# Designing a minibinder for a Bacteroidota HTH crp-type domain

The target is an HTH crp-type domain-containing protein from a Bacteroidota bacterium.

Target sequence: MFGFNIIKRYCDQNTDLLGTLHTILYNQINGRMATTLLYIDSFKQDYPEIFQLLSRKDIANFAGTSTESAVKLLKTVEKDGLIQLIEKNISIINYEALTEISKRG

Starting binder: MSKEEKEEAEKEFAHQFGHFMRYMKIHIRMLELAIKKGAKEKYEELLELTEQAIKEKKKLFKEIIEEYGFDGKEYEEALKEAERALEKVKKAYQ

Folding the sequences together gives this model.
């Protein structure tokens, strides 16, 4: 079943609104990028070739931004120690931090 | 339902709709790459999961749009686009 739950969502909104207000207003692209990275990583065991096949343009399209913006954002996230960029591969270093950012988008 | 409650509910719906559409974009792109690289047999299960997810979510989203009275035009257009992309992929798996 789709995880849609209007009652749960309203309860979660009250809890998350105070904690995320400062970030959501200014960094929603970061959240979409984090969601993208976590989701494609979840296929790593079943479809290990995917990281080698997905281009920066593909990742930008998933996150809803330009390729140039996506590349800059990925480098920022790497500099912050959350991921590692090795050639075309993207390895997640800090799952907990990336998950927190993903709640934005 | 007040106008303000309806607007707040639609913001959350649009958020969840956007997440689902992003996941379907990822699935379809993976399937397209699998076809291009001659590896489509490894991805048959992903194709089936994608088709089932779109069918189930399309039904659920339409019910929510009708129940809450949202304007469904953009949501339905986005779903049709995803369905067209999926059909293109399915032809390559036949």
């Amino acid at each position: 079943m789709f995880g849609f739950n209007i009652i749960k969502r309203y309860c979660d909104q009250n809890t998350d609104l105070l904690g995320t207000l400062h970030t959501i207003l200014y960094n929603q692209i970061n959240g979409r990028m984090a969601t993208t990275l976590l989701y494609i990583d979840s296929f790593k065991q079943d479809y290990p070739e995917i990281f080698q096949l997905l281009s920066r343009k593909d990742i930008a399209n998933f996150a809803g931004t330009s390729t140039e913006s996506a590349v800059k954002l990925l480098k920022t996230v790497e500099k912050d120690g959350l991921i590692q960029l090795i050639e075309k591969n993207i390895s997640i270093i800090n799952y907990e931090a990336l998950t927190e950012i993903s709640k934005r988008g | 339902m007040s106008k303000e409650e309806k607007e707040e509910a639609e913001k959350e719906f649009a958020h969840q709709f956007g997440h689902f559409m992003r996941y379907m974009k990822i699935h379809i792109r993976m399937l397209e790459l699998a076809i291009k690289k001659g590896a489509k047999e490894k991805y048959e299960e992903l194709l089936e999961l994608t088709e089932q997810a779109i069918k189930e979510k399309k039904k659920l989203f339409k019910e929510i749009i009708e129940e809450y009275g949202f304007d469904g035009k953009e949501y339905e257009e986005a779903l049709k686009e995803a369905e067209r992309a999926l059909e293109k992929v399915k032809k390559a798996y036949q």

All structures and outcomes here are computed rather than measured, with each effect drawn from a comparison of predicted interfaces.

## 1. Binder position 14

What follows from changing alanine 14 to leucine in the first helix?

The variant ranks better than the starting design and becomes the incumbent. Neither side chain touches the target steadily, so although the binder shifts, direct contacts do not explain the gain.

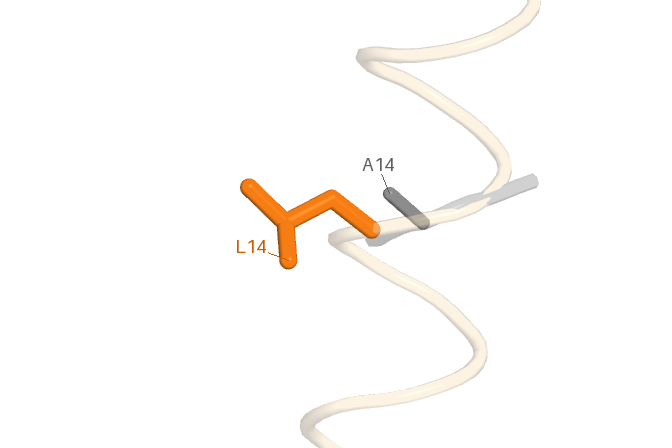
Alanine 14 to leucine, with the old side chain gray and the new one orange; target residues, otherwise blue, are too distant to appear. Each close-up shows one of several predicted models, with close polar atoms joined by dashes; the discussion ignores those that don't recur across predictions.

## 2. Binder position 19

How does histidine 19 to tyrosine fare in the same helix?

It is computed to be unfavorable and is dropped. Both rings lie against target Thr35, but histidine also hydrogen-bonds to the backbone of target Gly105, which tyrosine merely touches. Losing that bond may account for the cost.

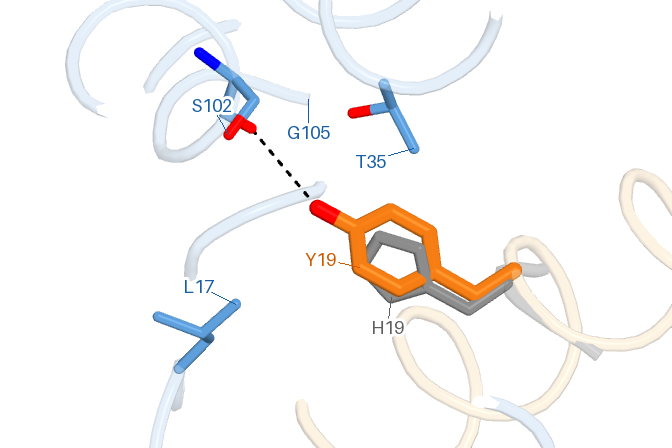
Histidine 19 to tyrosine, near target Thr35, Ser102 and Gly105.

## 3. Binder position 29

Farther along this helix, what does arginine 29 to asparagine do?

The modelled interface deteriorates sharply, so arginine stays. It forms a salt bridge with target Asp58 and rests against target Phe62, whereas the variant cannot be placed reliably. Short, neutral asparagine probably lacks both the reach and the charge for this site.

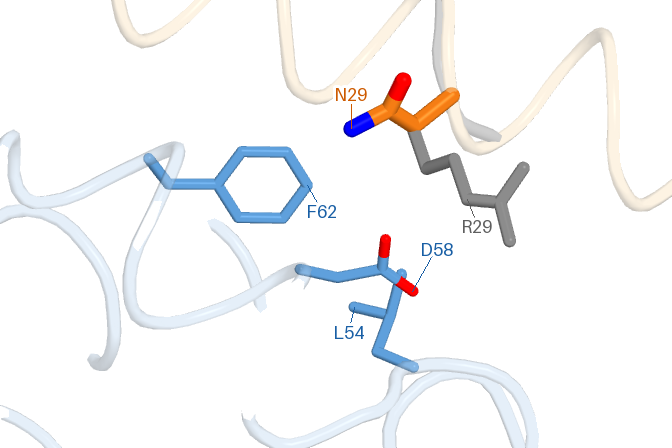
Arginine 29 to asparagine, overlaid on the earlier pose beside target Leu54, Asp58 and Phe62.

## 4. Binder position 22

What is the effect of arginine 22 to leucine, also in the first helix?

It is predicted to be strongly deleterious, and the incumbent stands. Arginine sits near the like charge of target Arg32, but also touches target Phe62 and hydrogen-bonds to its backbone. Leucine meets target Tyr39 and Phe62 in a shifted pose, and binder Tyr23 loses target Thr35. These disruptions may outweigh any relief from repulsion.

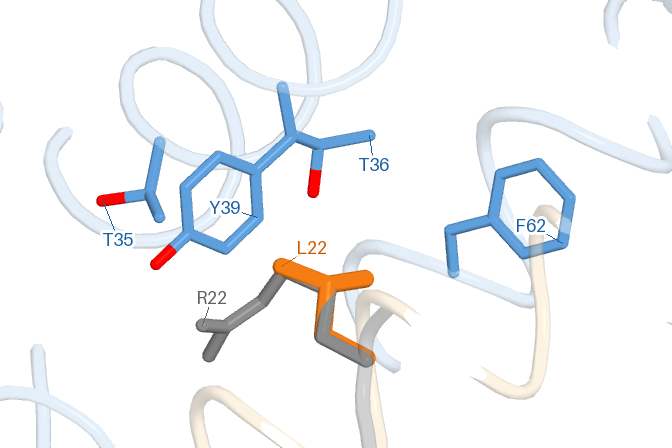
Arginine 22 to leucine, with target Thr35, Thr36, Tyr39 and Phe62.

## 5. Binder position 30

How does the design respond to methionine 30 to glutamine?

This variant ranks far worse and is discarded. From the first helix, methionine reaches a hydrophobic patch of target Phe43, Tyr47 and Ile50. With glutamine, the binder's placement becomes uncertain, perhaps because a polar amide is costly to bury there.

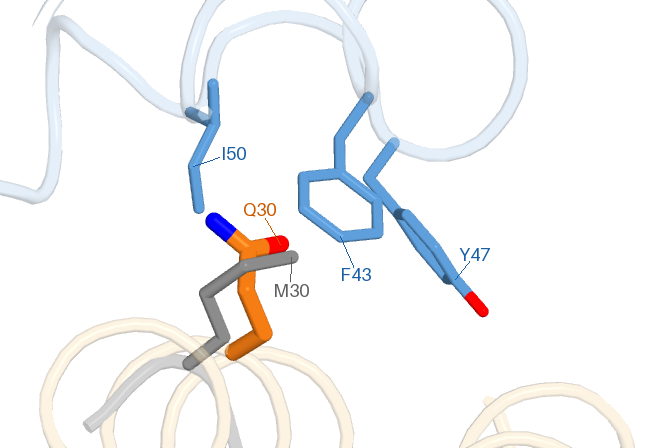
Methionine 30 to glutamine, overlaid on the earlier pose beside target Phe43, Tyr47 and Ile50.

## 6. Binder position 7

Near the start of the first helix, what comes of glutamate 7 to phenylalanine?

The modelled interface improves, and the replacement is carried forward. Glutamate has no lasting partner on the target, while the ring meets target Tyr10 and Leu17. As the pose shifts, binder Glu10 gains a hydrogen bond to target Tyr10, and binder Lys11 and Leu14 reach target Ile24 and Phe2, respectively. The nonpolar ring seems to anchor an extension of the interface.

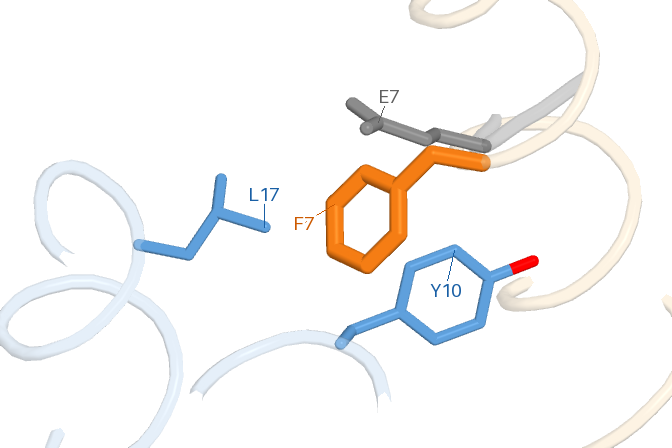
Glutamate 7 to phenylalanine, with target Tyr10 and Leu17.

## 7. Binder positions 22 and 23

What happens when arginine 22 to valine accompanies tyrosine 23 to lysine?

Together they are predicted to be beneficial, and both enter the incumbent. Valine keeps arginine's contacts with target Arg32 and Thr36, gives up Phe62 and adds Thr35. Lysine keeps tyrosine's contact with target Tyr39 but not Thr35.

Binder Lys6, Phe7 and Leu14 gain target Tyr10, Ile7 and Ile6, respectively, while binder Tyr43 and Glu74 lose target Tyr47 and Asn5. A compact, uncharged neighbor may suit target Arg32, but neither replacement can be credited alone.

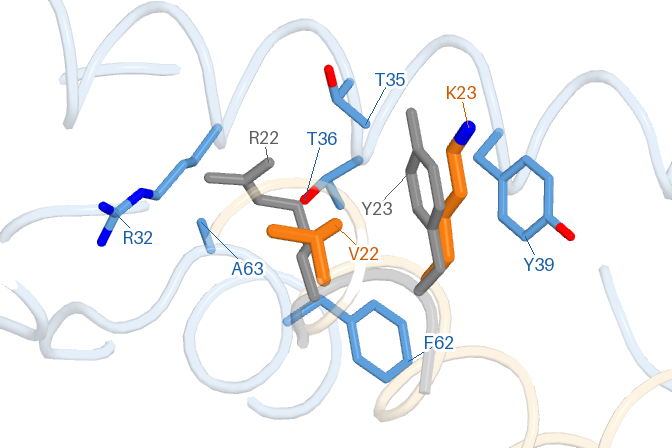
Arginine 22 to valine and tyrosine 23 to lysine, with target Arg32, Thr35, Thr36, Tyr39 and Phe62.

## 8. Binder position 22

Where does valine 22 to leucine rank?

It ranks worse, so valine remains. Both touch target Arg32, Thr35 and Thr36, but binder His19 now loses target Gly31 and Ser102, and binder Glu74 loses its salt bridge to target Arg9. The longer side chain may nudge the surfaces apart.

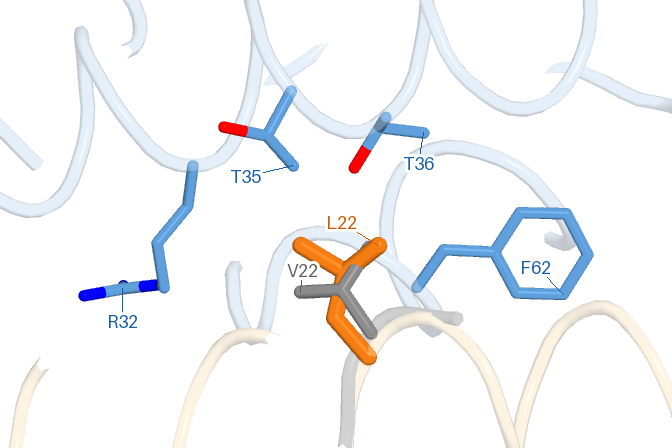
Valine 22 to leucine, with target Arg32, Thr35, Thr36 and Phe62.

## 9. Binder position 22

What about valine 22 to tyrosine?

The replacement is computed to be highly unfavorable and is not kept. Of valine's target partners, tyrosine retains only Arg32. New contacts appear, including a salt bridge from binder Glu10 to target Arg9, but binder Lys6, Phe7 and Glu10 lose target Tyr10, Ile7 and Ile6, respectively. A rigid ring probably fits poorly into valine's space.

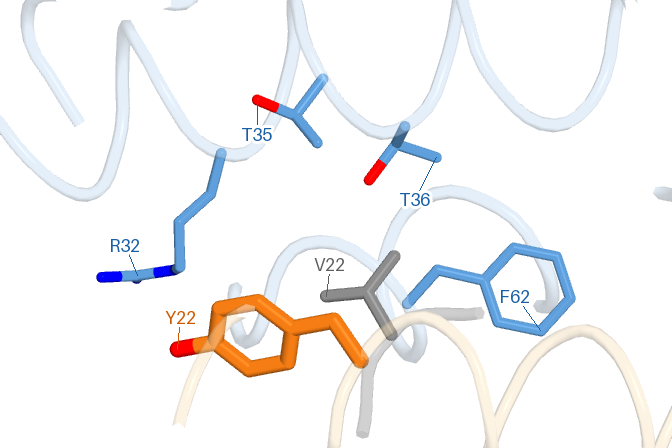
Valine 22 to tyrosine, with target Arg32, Thr35, Thr36 and Phe62.

## 10. Binder position 39

In the loop after the first helix, what does alanine 39 to glycine do?

It ranks far worse, leaving the incumbent unchanged. Alanine makes no consistent contact with the target and the variant has no dependable placement, so contacts offer no explanation. Glycine might loosen the loop that aligns the helices.

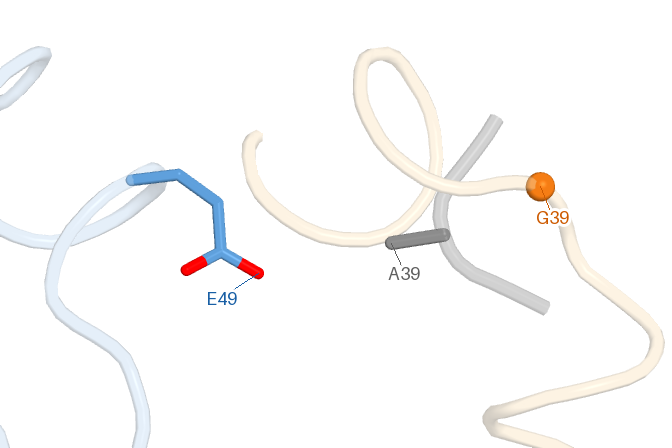
Alanine 39 to glycine, overlaid on the earlier pose near target Glu49.

## 11. Binder positions 23 and 78

How does lysine 23 to isoleucine fare alongside alanine 78 to isoleucine in the third helix?

The variant is predicted to bind more weakly, and neither replacement is kept. Binder positions 23 and 78 still touch target Tyr39 and Phe2, respectively. Binder His15 gains a hydrogen bond to the backbone of target Ser102, but binder Lys6, Phe7 and Glu10 lose contacts. Either branched side chain could be disturbing the fit.

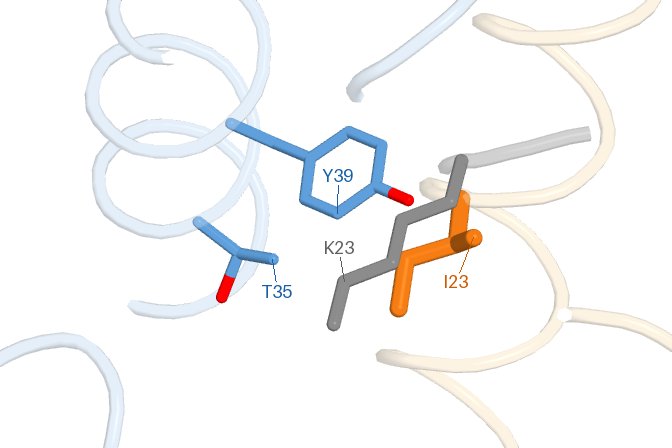
Lysine 23 to isoleucine, with target Thr35 and Tyr39.

## 12. Binder position 42

What results from lysine 42 to glutamate in the second helix?

The predicted effect is strongly deleterious, so lysine is retained. It donates a hydrogen bond to the backbone of target Asp46, whereas the variant's position on the target is unresolved. Glutamate cannot donate that bond and may be repelled by target Asp46 and Glu49.

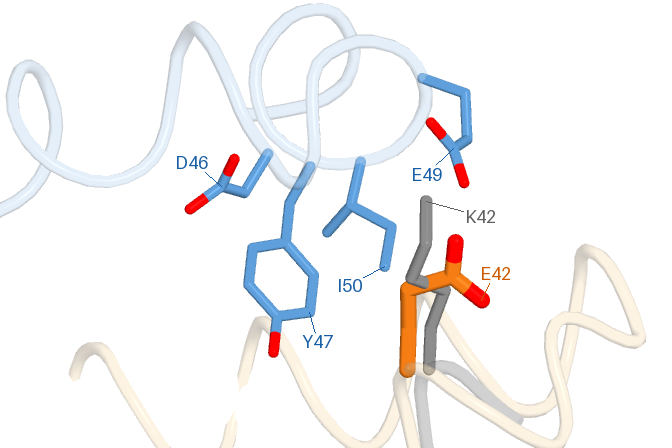
Lysine 42 to glutamate, overlaid on the earlier pose beside target Asp46, Tyr47, Glu49 and Ile50.

## 13. Binder position 19

How does histidine 19 to glutamine compare with the incumbent?

It ranks far worse and is set aside. Histidine nestles among target Gly31, Arg32, Ser102 and Gly105, hydrogen-bonding to target Thr35 and the Gly105 backbone. Glutamine instead touches target Phe62 in a different binding arrangement. The site appears to depend on histidine's particular shape and bonding geometry.

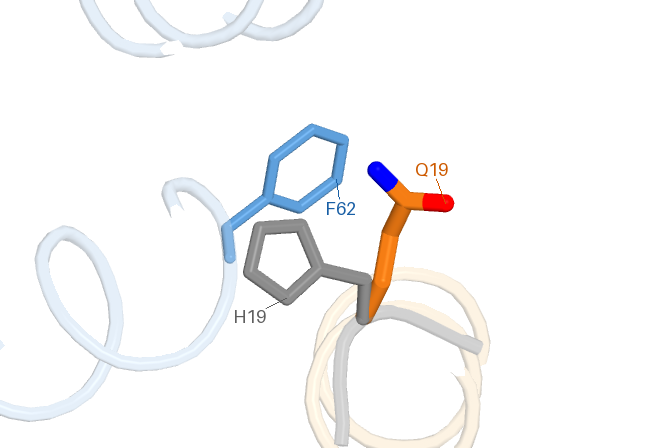
Histidine 19 to glutamine, with target Phe62.

## 14. Binder position 6

Early in the first helix, what is the effect of lysine 6 to phenylalanine?

It is predicted to be roughly neutral, and the incumbent stays. Either side chain leans on target Tyr10, although binder Leu14 loses target Ile6 in the variant. The ring apparently offers no net advantage over lysine's long hydrocarbon stem.

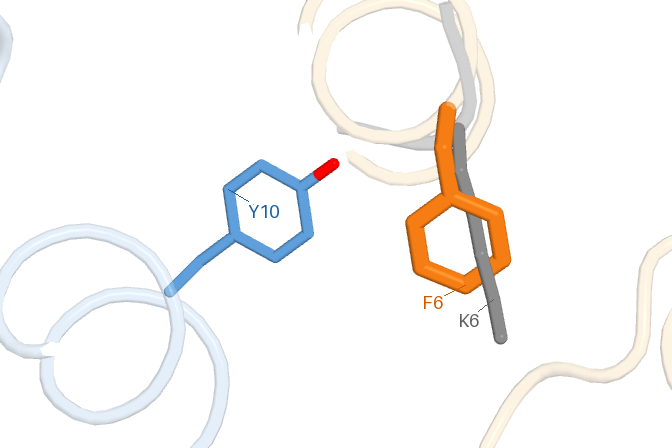
Lysine 6 to phenylalanine, with target Tyr10.

## 15. Binder positions 14 and 46

What comes of combining leucine 14 to methionine with leucine 46 to tyrosine?

The modelled interface deteriorates greatly, and both leucines stay. Binder Leu14 contacts target Phe2, Gly3, Ile6, Ile7 and Gln28, while binder Leu46, in the second helix, meets target Phe43. The variant sits differently, with methionine finding no steady partner and tyrosine only grazing target Asp46. Lost hydrophobic packing is a likely cause, though the two effects cannot be separated.

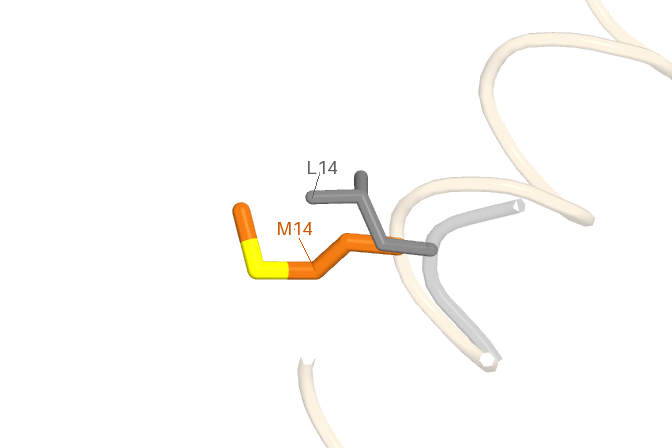
Leucine 14 to methionine, with no target residue near enough to show.

## 16. Binder position 46

What does leucine 46 to phenylalanine do on its own?

It is computed to be very unfavorable and is rejected. Like leucine, the ring touches target Phe43, but the binder adopts another pose. This suggests that the incumbent's arrangement has little room for an aromatic side chain here.

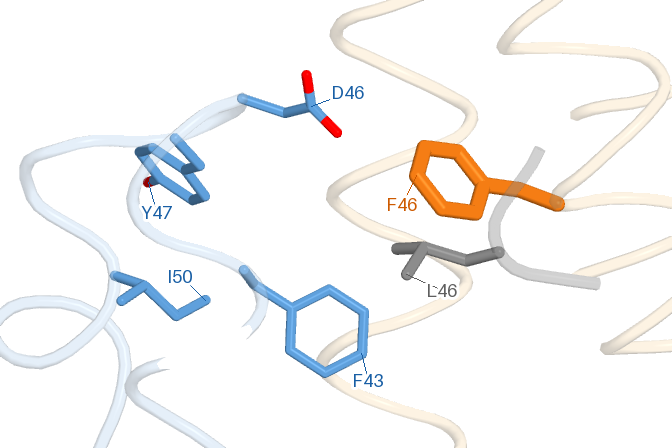
Leucine 46 to phenylalanine, with target Phe43, Asp46, Tyr47 and Ile50.

## 17. Binder position 37

At the end of the first helix, how does lysine 37 to methionine fare?

The variant is predicted to bind much more weakly, so lysine remains. It only brushes target Leu53, and methionine has no stable target contact. Binder Met21 gains target Phe2, while binder Lys6, Phe7 and Leu14 lose target Tyr10, Ile7 and Ile6, respectively. The local contacts do not explain so large an effect.

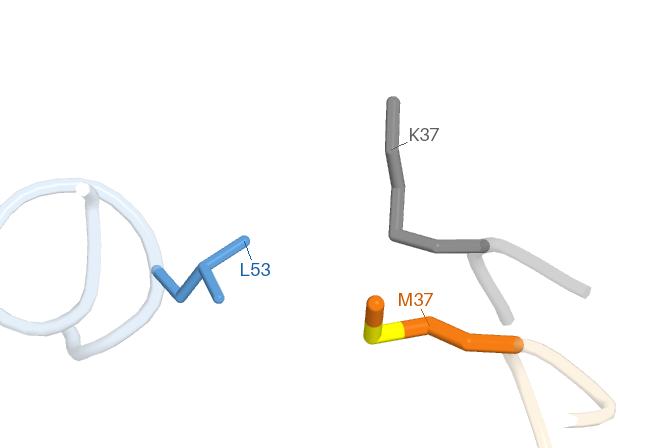
Lysine 37 to methionine, with target Leu53.

## The final design and what the predictions favor

Variant 7 is the best overall and ranks far better than the start. It carries glutamate 7 to phenylalanine, alanine 14 to leucine, arginine 22 to valine and tyrosine 23 to lysine.

Final binder: MSKEEKFEAEKEFLHQFGHFMVKMKIHIRMLELAIKKGAKEKYEELLELTEQAIKEKKKLFKEIIEEYGFDGKEYEEALKEAERALEKVKKAYQ

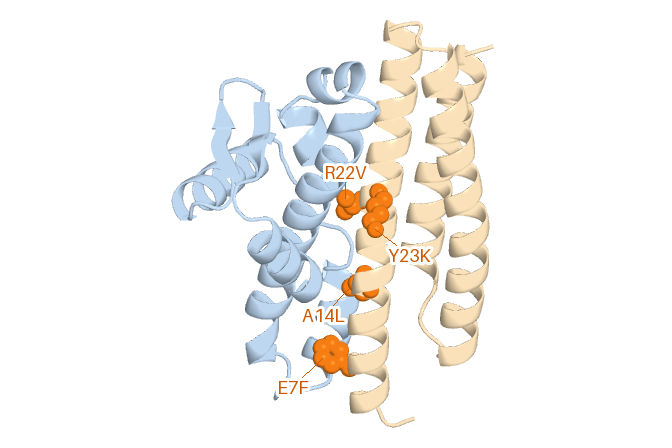
The final complex, with the target pale blue, the binder pale orange and side chains that differ from the start as orange spheres.

The predictions favor a long helix spanning two hydrophobic patches. At one, binder Phe7 and Leu14 cover target Phe2, Ile6, Ile7, Tyr10, Leu17 and Ile24. At the other, binder Met30, Leu46 and the untested Ile26 gather around target Phe43. Between them, compact Val22 is favored beside target Arg32, Thr35 and Thr36, in a binder that also has Lys23.

The favored polar groups are specific: binder His19 for target Thr35 and Gly105, binder Arg29 for target Asp58, and binder Lys42 for the backbone of target Asp46. Binder position 6 accepts either lysine or phenylalanine.

On the binder, the predictions argue against leucine or tyrosine at 22, tyrosine or glutamine at 19, a short neutral residue at 29, a polar amide at 30, an acid at 42 and an aromatic ring at 46. They also favor keeping binder Lys37 and Ala39, even though these make little or no contact with the target.